An antibody Fv against a Staphylococcus pseudintermedius insulinase family protein

The starting design is an antibody Fv whose heavy chain sits against a helix of an insulinase family protein from Staphylococcus pseudintermedius, while its light chain covers the neighboring strands and loops. Structures and outcomes here are all computed, so each change in binding is a prediction rather than a measurement.

Target sequence: MKVTKLFYADLDQNLYNLFQNEIKVTYFNKSDSYINQIKAVVNIGGYQYQTGAAHFIEHLKFWKENNNLYDLMNYFGTIMNANTTEYETNFLLYCSKENTVSTLTNFTSYLLNHSYTIEEFNKEKKIILNEVKGYHSILVDENEKLEYVKKIIGDENQINDISKRYLENLSSICYQKRNS

Starting design: VH: EVQLVESGPALVKPTQTLTLTCSFSGFSLSTSGIRVSWIRQPPGKALEWLALIFYFQSKDYITYSSSLKTRLTISKDTSKSQVVLTMTNMDPVDTATYYCARLGGRGPHEQNTFGLWGRGTLVTVSS VL: QPVLTQPPSASGTPGQRVTISCSGSSSDIEILGVSWYQQVPGTAPKLLIYGNSFRPSGVPDRFSGSKSATSASLAISGLQSEDEADYYCAAQDLSNGNTWVFGGGTKLTVL

Predicted complex (target, then binder):
């Protein structure tokens, strides 16, 4: 898929579409700094599929062929954050103007990857299980927030029940490139 | 248990080329994502960043200090667990302790920190 | 040339709180963050603070960091004689690609 960029250099905000209907990418030039903002919104959320699946896929998107995207983005000075809501997965990147094209090219390559090794799957599963423990520690006094997090992230049994093959199939459907 | 050790000549004559080696234990240079840097410090003066090498997806990424880039070459020897810095046309102002360091972390708060340093090696440039 | 500016010196008496500033020529310090290093004379630098405010394991909690848009600050509370050292901030310089800059350093004297 070719990336098509509509750049509005004199505005604080720029929009362009990288993908077909399922992924919307926006580009923001919101300051006089050397930093640009990229936001990608994917129509996959915690309430739509097997509990925990959307959030697990979000974690897997940083892997391709045993290479973690954070390592490359740290070299570019790109900060990446992601979150999964009820109906969307959001990716937020802050990058230098010089490294914006490299950032976007590599980021989209990882979003379009739908095959993961068992090592990648198990690494991220362990991270997610530790994340669940952290939420229990923080949210014990707020039962409604804990139940909300459980519906998006899943509990230990739900996370352990998720198969790699299921996530790979779901990824290929939801992170669909043009003409796929 | 992870360590970095610098080695090289203690004395270099003006115009000569300096070659420094950073030797590692406790991690592999063939591991994707490992970032190694060189930093120097003239006696009584501030730290100055020199160069970085980073291996990712079968490619080396290399960055140099803009003021010194024409004089610097960084490379790695994965079989020897070494990173090598070469600096050409040495001058007495290049007298410094040279450090190698590994950059740390993943995630938005851990990036681009020099979490592990070697002990440093003093290089004196004089005739 | 991008510069991280630190005061050349700072001082305090045991038990006091001392702050060391680090100001940049770029507003991007707030987003990428600053790291702080302690260098005891004759030794290699040691990481004290990363991401403006986070402490590595083994660093006492009397060391803390904070930030604003173009500057960062290192604070040492309950100052002790062993805190006498040089302190450096560092940041990635995004105006010059993938390069790094150290501040000029601050010599802290414990009176």
């Amino acid at each position: 898929m070719k990336v098509t960029k509509l750049f509005y250099a004199d505005l604080d905000q720029n929009l362009y579409n990288l993908f077909q209907n399922e992924i919307k990418v926006t580009y923001f030039n919101k300051s006089d700094s050397y930093i640009n903002q990229i936001k990608a919104v994917v129509n996959i959320g915690g309430y739509q599929y097997q509990t925990g699946a959307a959030h697990f896929i979000e974690h897997l998107k940083f892997w391709k062929e045993n290479n973690n995207l954070y390592d490359l983005m740290n070299y570019f000075g790109t900060i990446m954050n992601a979150n999964t809501t009820e109906y969307e997965t959001n990716f937020l990147l802050y990058c230098s103007k010089e490294n914006t094209v490299s950032t976007l090219t590599n980021f989209t390559s990882y979003l379009l990857n739908h095959s993961y090794t068992i090592e990648e799957f198990n690494k991220e599963k362990k991270i997610i299980l530790n994340e669940v423990k952290g939420y229990h520690s923080i949210l014990v006094d707020e039962n409604e927030k804990l139940e909300y997090v459980k519906k998006i992230i899943g509990d230990e049994n739900q996370i352990n029940d998720i198969s790699k093959r299921y996530l790979e199939n779901l990824s290929s459907i939801c992170y669909q490139k043009r003409n796929s | 248990e992870v360590q970095l050790v610098e080695s090289g000549p203690a004395l270099v004559k003006p115009t000569q080329t300096l070659t420094l080696t950073c030797s590692f234990s406790g991690f592999s240079l063939s591991t994707s994502g490992i970032r190694v840097s060189w930093i120097r410090q003239p006696p009584g003066k501030a730290l100055e960043w020199l160069a970085l090498i980073f291996y990712f997806q079968s490619k080396d990424y290399i960055t140099y200090s803009s003021s010194l880039k024409t004089r610097l070459t960084i490379s790695k020897d994965t079989s020897k667990s070494q990173v090598v810095l070469t600096m050409t046309n040495m001058d007495p102002v290049d007298t410094a302790t040279y450090y190698c360091a590994r950059l740390g972390g993943r995630g938005p708060h851990e990036q681009n920190t020099f979490g592990l340093w070697g002990r440093g090696t003093l290089v004196t440039v004089s005739s | 040339q991008p510069v991280l500016t630190q005061p050349p010196s700072a001082s305090g008496t045991p038990g006091q709180r001392v702050t060391i500033s680090c100001s940049g020529s770029s507003s991007d310090i707030e987003i990428l963050g600053v790291s702080w290093y302690q260098q005891v004379p004759g030794t290699a630098p040691k990481l004290l603070i990363y991401g403006n405010s986070f402490r590595p394991s083994g660093v006492p909690d009397r060391f803390s960091g904070s930030k604003s848009a173009t500057s960062a600050s290192l604070a040492i509370s309950g100052l002790q004689s062993e805190d006498e050292a040089d302190y450096y901030c560092a940041a990635q310089d995004l105006s010059n690609g993938n390069t790094w800059v150290f501040g000029g350093g601050t010599k802290l004297t414990v009176l």

Numbering runs sequentially along each chain. Heavy-chain Phe54, Phe56 and Tyr61 together cover Asp71, Leu72 and Tyr75 of the target helix, and heavy-chain Arg106 forms a salt bridge with Asp71. The light chain reaches target Ser33 to Ile35, Ile79, Tyr94, Glu98 and Asn99.

The first variant combines light-chain p.Ser95Gly and p.Gly97Ala in CDR-L3, where Ser95 rests against target Tyr34 and the Gly97 backbone hydrogen-bonds to target Glu98. The pair is predicted to be harmful and is dropped. No reliable pose emerges; moving a glycine may alter the loop's shape, but neither substitution can be singled out.

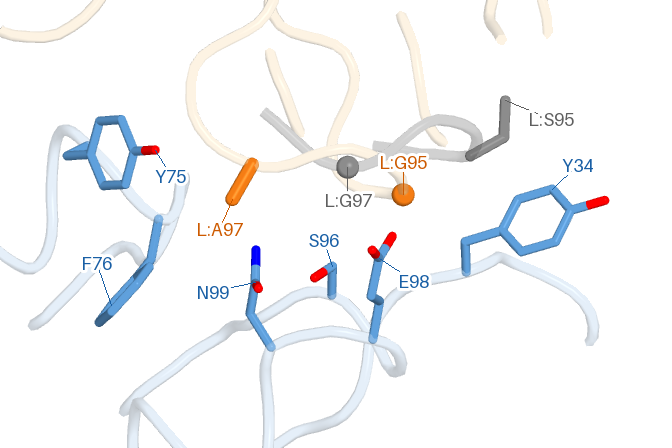
Light-chain p.Ser95Gly and p.Gly97Ala, overlaid on the earlier pose near target Tyr34 and Glu98, with old side chains gray, new ones orange and target residues blue. Here and below, any dashes link polar atoms that lie close in one sampled model; a bond that most other predictions lack is treated as absent in the text.

Heavy-chain p.Phe56Leu replaces a CDR-H2 ring that touches target Asn67, Asn68, Asp71 and Leu72. It is predicted to be harmless, though no improvement, so Phe56 stays. Leucine keeps Asp71 and Leu72 and adds Tyr75, while several contacts go, including heavy-chain Ser32's hydrogen bond to Asn67. A smaller hydrophobic side chain apparently suffices here.

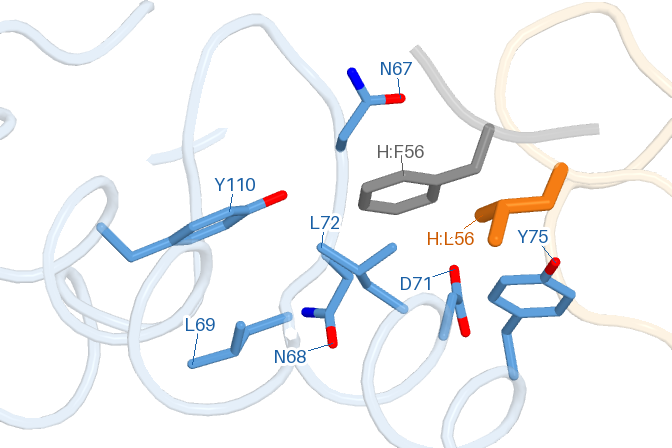
Heavy-chain p.Phe56Leu beside target Asn67, Asn68, Asp71, Leu72 and Tyr75.

Heavy-chain p.Leu52Gln changes a CDR-H2 residue lying against target Tyr75. This is predicted to be helpful, and the variant becomes the working design. Glutamine still meets Tyr75, and heavy-chain Arg35 gains a hydrogen bond to the target Asn74 backbone. The benefit may be indirect, with a polar neighbor helping to position the arginine.

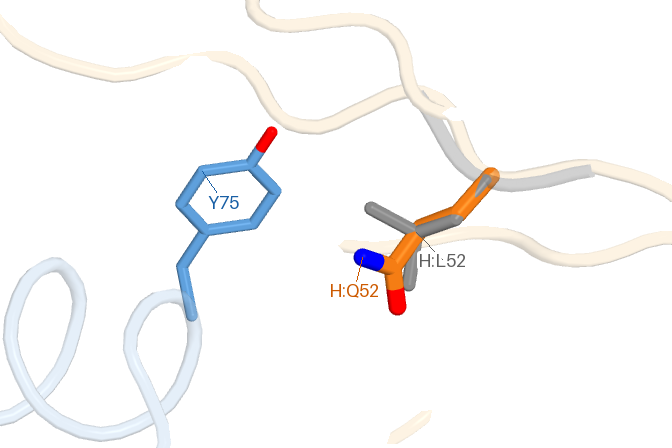
Heavy-chain p.Leu52Gln with target Tyr75.

Next come heavy-chain p.Phe54Trp and light-chain p.Ser95His. Phe54, in CDR-H2, contacts target Asp71, Leu72 and Tyr75, while Ser95 contacts Tyr34. Together they are predicted to be very harmful and are discarded. The complex cannot be placed with confidence, and either larger side chain could be crowding the interface.

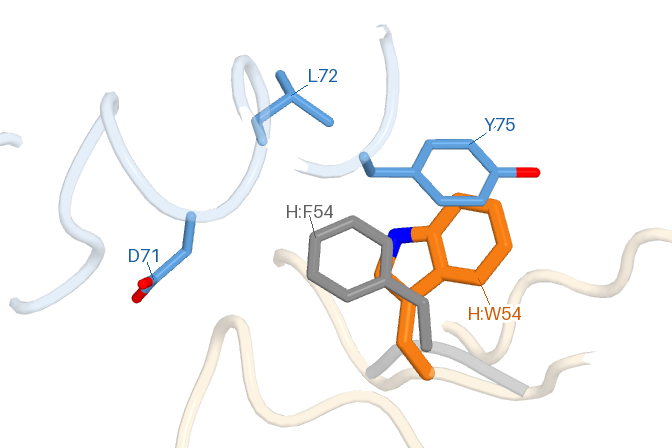
Heavy-chain p.Phe54Trp, overlaid on the earlier pose with target Asp71, Leu72 and Tyr75.

Heavy-chain p.Phe54Gly removes that same ring from the helix, and light-chain p.Asn98Gly removes a CDR-L3 hydrogen bond to target Asn99. This variant is predicted to be strongly harmful and is not kept. It has no dependable pose, plausibly because both chains give up a point of contact and gain flexibility at once.

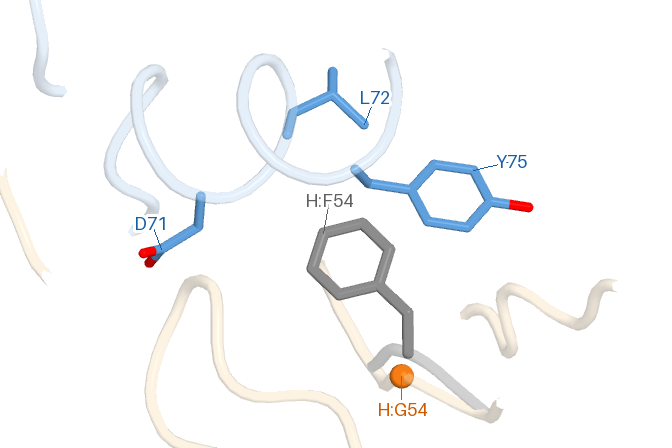
Heavy-chain p.Phe54Gly, overlaid on the earlier pose beside target Asp71, Leu72 and Tyr75.

Heavy-chain p.Phe54Trp returns at the helix, now with light-chain p.Ser95Asn at the Tyr34 contact. The combination is predicted to be very harmful, leaving the working design unchanged. Again the pose is uncertain. The helix may need something of phenylalanine's size and shape, but Phe54 is never changed alone, and Ser95 could also matter.

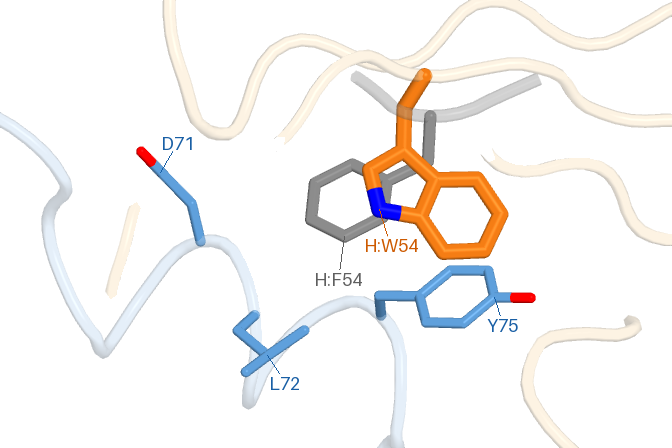
Heavy-chain p.Phe54Trp, superposed on the earlier pose next to target Asp71, Leu72 and Tyr75.

Heavy-chain p.Glu110Leu alters a CDR-H3 residue with no persistent target contact. It is predicted to be harmful, so glutamate remains. Leucine makes no lasting contact either, and the contacts do not explain the result.

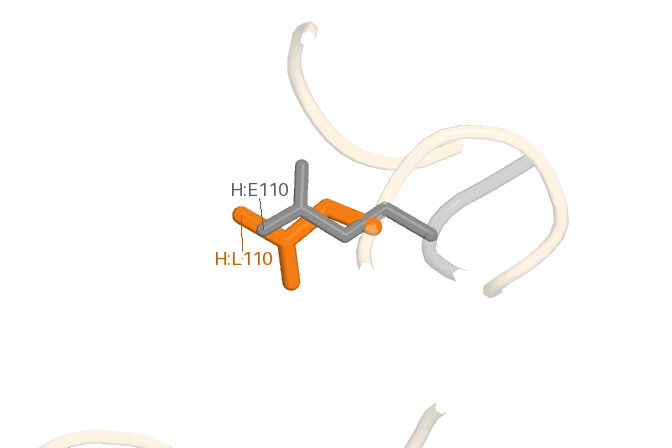
Heavy-chain p.Glu110Leu, with no target residue near enough to draw.

Light-chain p.Asn98Gln lengthens the amide side chain that hydrogen-bonds to target Asn99. The substitution is predicted to be helpful and joins the working design. Glutamine preserves the bond and also leans on target Tyr75, so the extra methylene seems to let one residue reach both loop and helix.

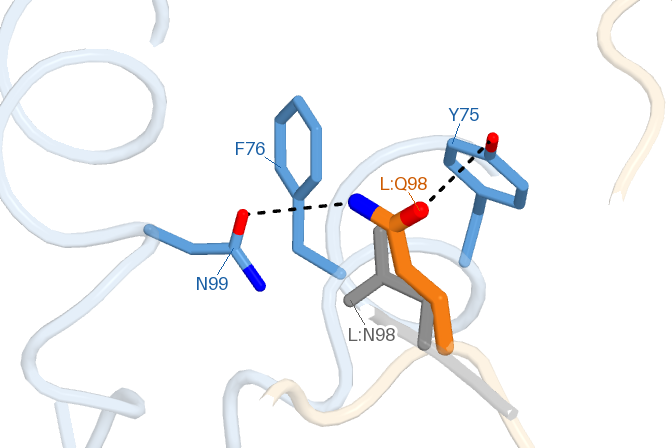
Light-chain p.Asn98Gln with target Tyr75, Phe76 and Asn99.

Heavy-chain p.Gln52Leu restores the original leucine, alongside light-chain p.Gly97Pro. By now Gln52 only grazes target Tyr75, and Gly97 has no consistent contact. Predicted to be severely harmful, the pair is set aside. No convincing pose is found. Since the starting design docks with Leu52, proline's backbone restriction is a reasonable suspect, though it is not tested separately.

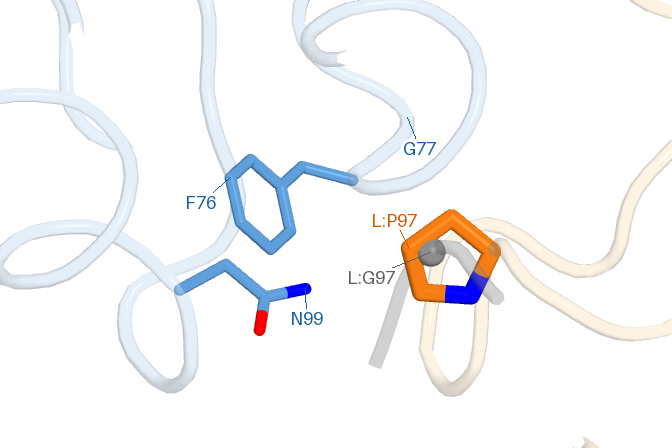
Light-chain p.Gly97Pro near target Phe76, Gly77 and Asn99.

In CDR-H3, heavy-chain p.Pro108Leu replaces a proline that sits against target Tyr70 and Asn81. This is predicted to be harmful and is not carried forward. Leucine finds no stable contact, heavy-chain Gly105 loses its backbone hydrogen bond to target Asn74, and light-chain Leu32 leaves target Ile35. Proline's rigidity probably helps shape the loop.

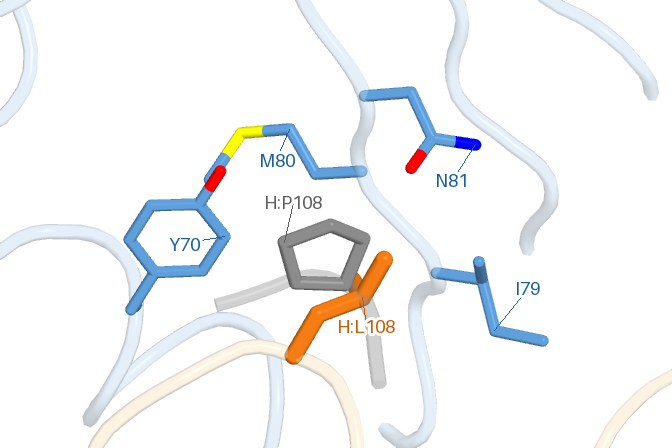
Heavy-chain p.Pro108Leu with target Tyr70, Ile79, Met80 and Asn81.

Heavy-chain p.Arg106Leu takes out the CDR-H3 arginine that pairs with target Asp71 and lies along Asn68 and Tyr70. The change is predicted to be harmful, and arginine is retained. Leucine holds none of these contacts, presumably for lack of charge and reach. The Gly105 bond also disappears, as do light-chain Asp28's contacts with target Ser33 and Ile35.

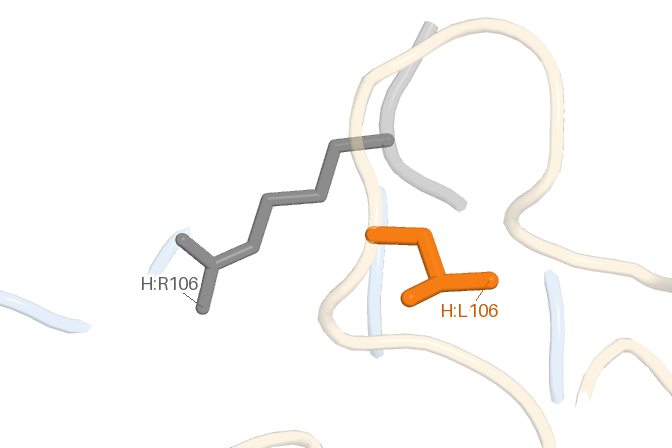
Heavy-chain p.Arg106Leu, with the earlier binder overlaid on the new pose and no target residue close enough to draw.

Heavy-chain p.Pro108Met and p.Gln111Val change two CDR-H3 residues, the proline against target Tyr70 and Asn81 and the glutamine against Asn74 and Ile79. They are predicted to be harmful together, and neither is kept. Methionine merely brushes Tyr70, valine hardly reaches Asn74, and Arg106 loses its salt bridge and packing. This suggests a displaced loop, to which either could contribute.

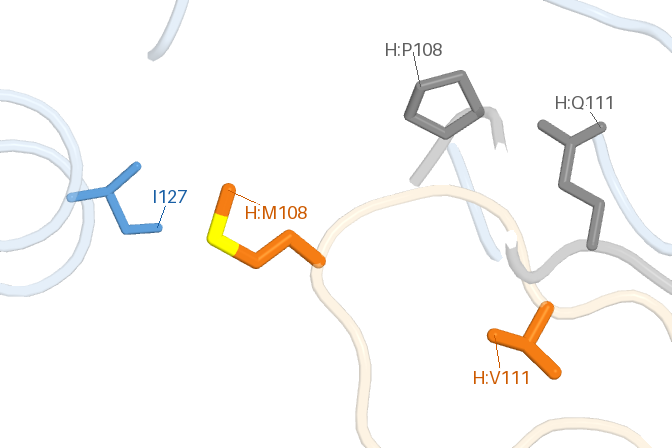
Heavy-chain p.Pro108Met and p.Gln111Val near target Ile127, with the earlier binder overlaid on the new pose.

Heavy-chain p.Ser32Asp puts a charge in CDR-H1, where serine hydrogen-bonds to target Asn67. It is predicted to be very harmful, so serine stays. Aspartate makes only glancing contact with Asn67 and Asp71, and the pose shifts. Heavy-chain Gln111 gains contacts, but Phe54 slides from Asp71 and Leu72 toward Asn74, and Arg35 loses its hydrogen bond. Repulsion from target Asp71 is a likely cause.

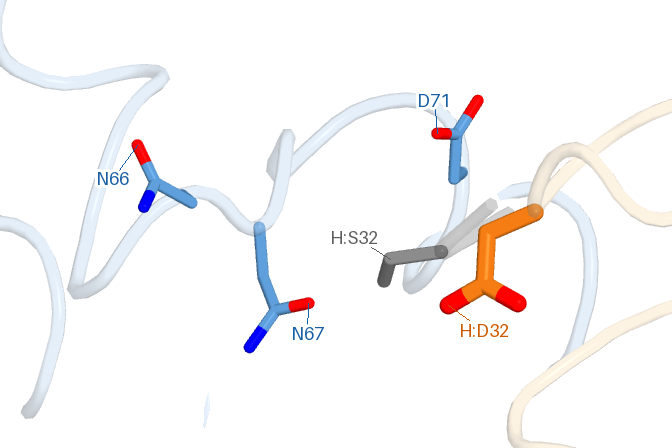
Heavy-chain p.Ser32Asp beside target Asn66, Asn67 and Asp71.

Heavy-chain p.Arg35Met is paired with light-chain p.Leu94Pro. Arg35, in CDR-H1, lies against target Asn74 and Tyr75 and bonds to the Asn74 backbone; Leu94, in CDR-L3, just skims target Tyr34 and Ser96. The pair is predicted to be helpful and enters the working design. Methionine keeps the packing without the bond, and proline settles against Tyr34 and Ile35. Heavy-chain Gln111 gains contact with target Tyr70 and hydrogen bonds to the Thr78 and Met80 backbone, while light-chain Ile31 leaves Ile35 and Gln98 releases Asn99. Closer nonpolar packing and a stiffer loop could both contribute, but their shares cannot be separated.

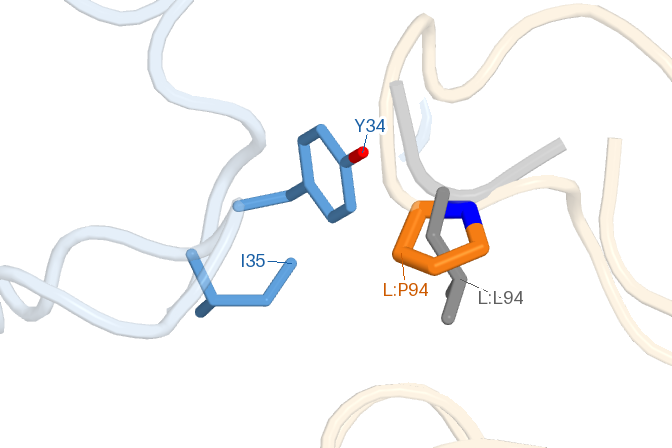
Light-chain p.Leu94Pro with target Tyr34 and Ile35.

This is the best design overall, carrying heavy-chain p.Arg35Met and p.Leu52Gln with light-chain p.Leu94Pro and p.Asn98Gln. It is predicted to bind far better than the start, with a confidently modelled interface.

Final design: VH: EVQLVESGPALVKPTQTLTLTCSFSGFSLSTSGIMVSWIRQPPGKALEWLAQIFYFQSKDYITYSSSLKTRLTISKDTSKSQVVLTMTNMDPVDTATYYCARLGGRGPHEQNTFGLWGRGTLVTVSS VL: QPVLTQPPSASGTPGQRVTISCSGSSSDIEILGVSWYQQVPGTAPKLLIYGNSFRPSGVPDRFSGSKSATSASLAISGLQSEDEADYYCAAQDPSNGQTWVFGGGTKLTVL

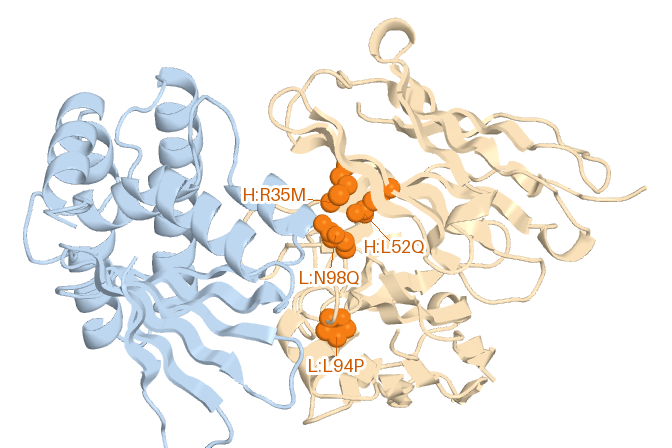
The whole final complex, with the target pale blue, the binder pale orange and side chains that differ from the start as orange spheres.

For this target, the predictions favor covering the helix around Leu72 and Tyr75 with hydrophobic side chains: heavy-chain Phe54, Tyr61, Met35, and phenylalanine or leucine at 56. Glutamine suits heavy-chain 52 and light-chain 98 nearby. Target Asp71 is best met by heavy-chain Arg106, with a small, neutral hydrogen-bonding residue at heavy-chain 32. In CDR-H3, the models favor keeping Pro108 and Glu110, with Gly105 and Gln111 bonding to target Asn74. At target Ser33 to Ile35, the preferred design uses light-chain Asp28 for hydrogen bonds and Pro94 for packing. They disfavor negative charge beside Asp71 and leucine at heavy-chain 106, 108 or 110, and, on the weaker evidence of paired substitutions, changes to heavy-chain Phe54 or light-chain Ser95 and Gly97.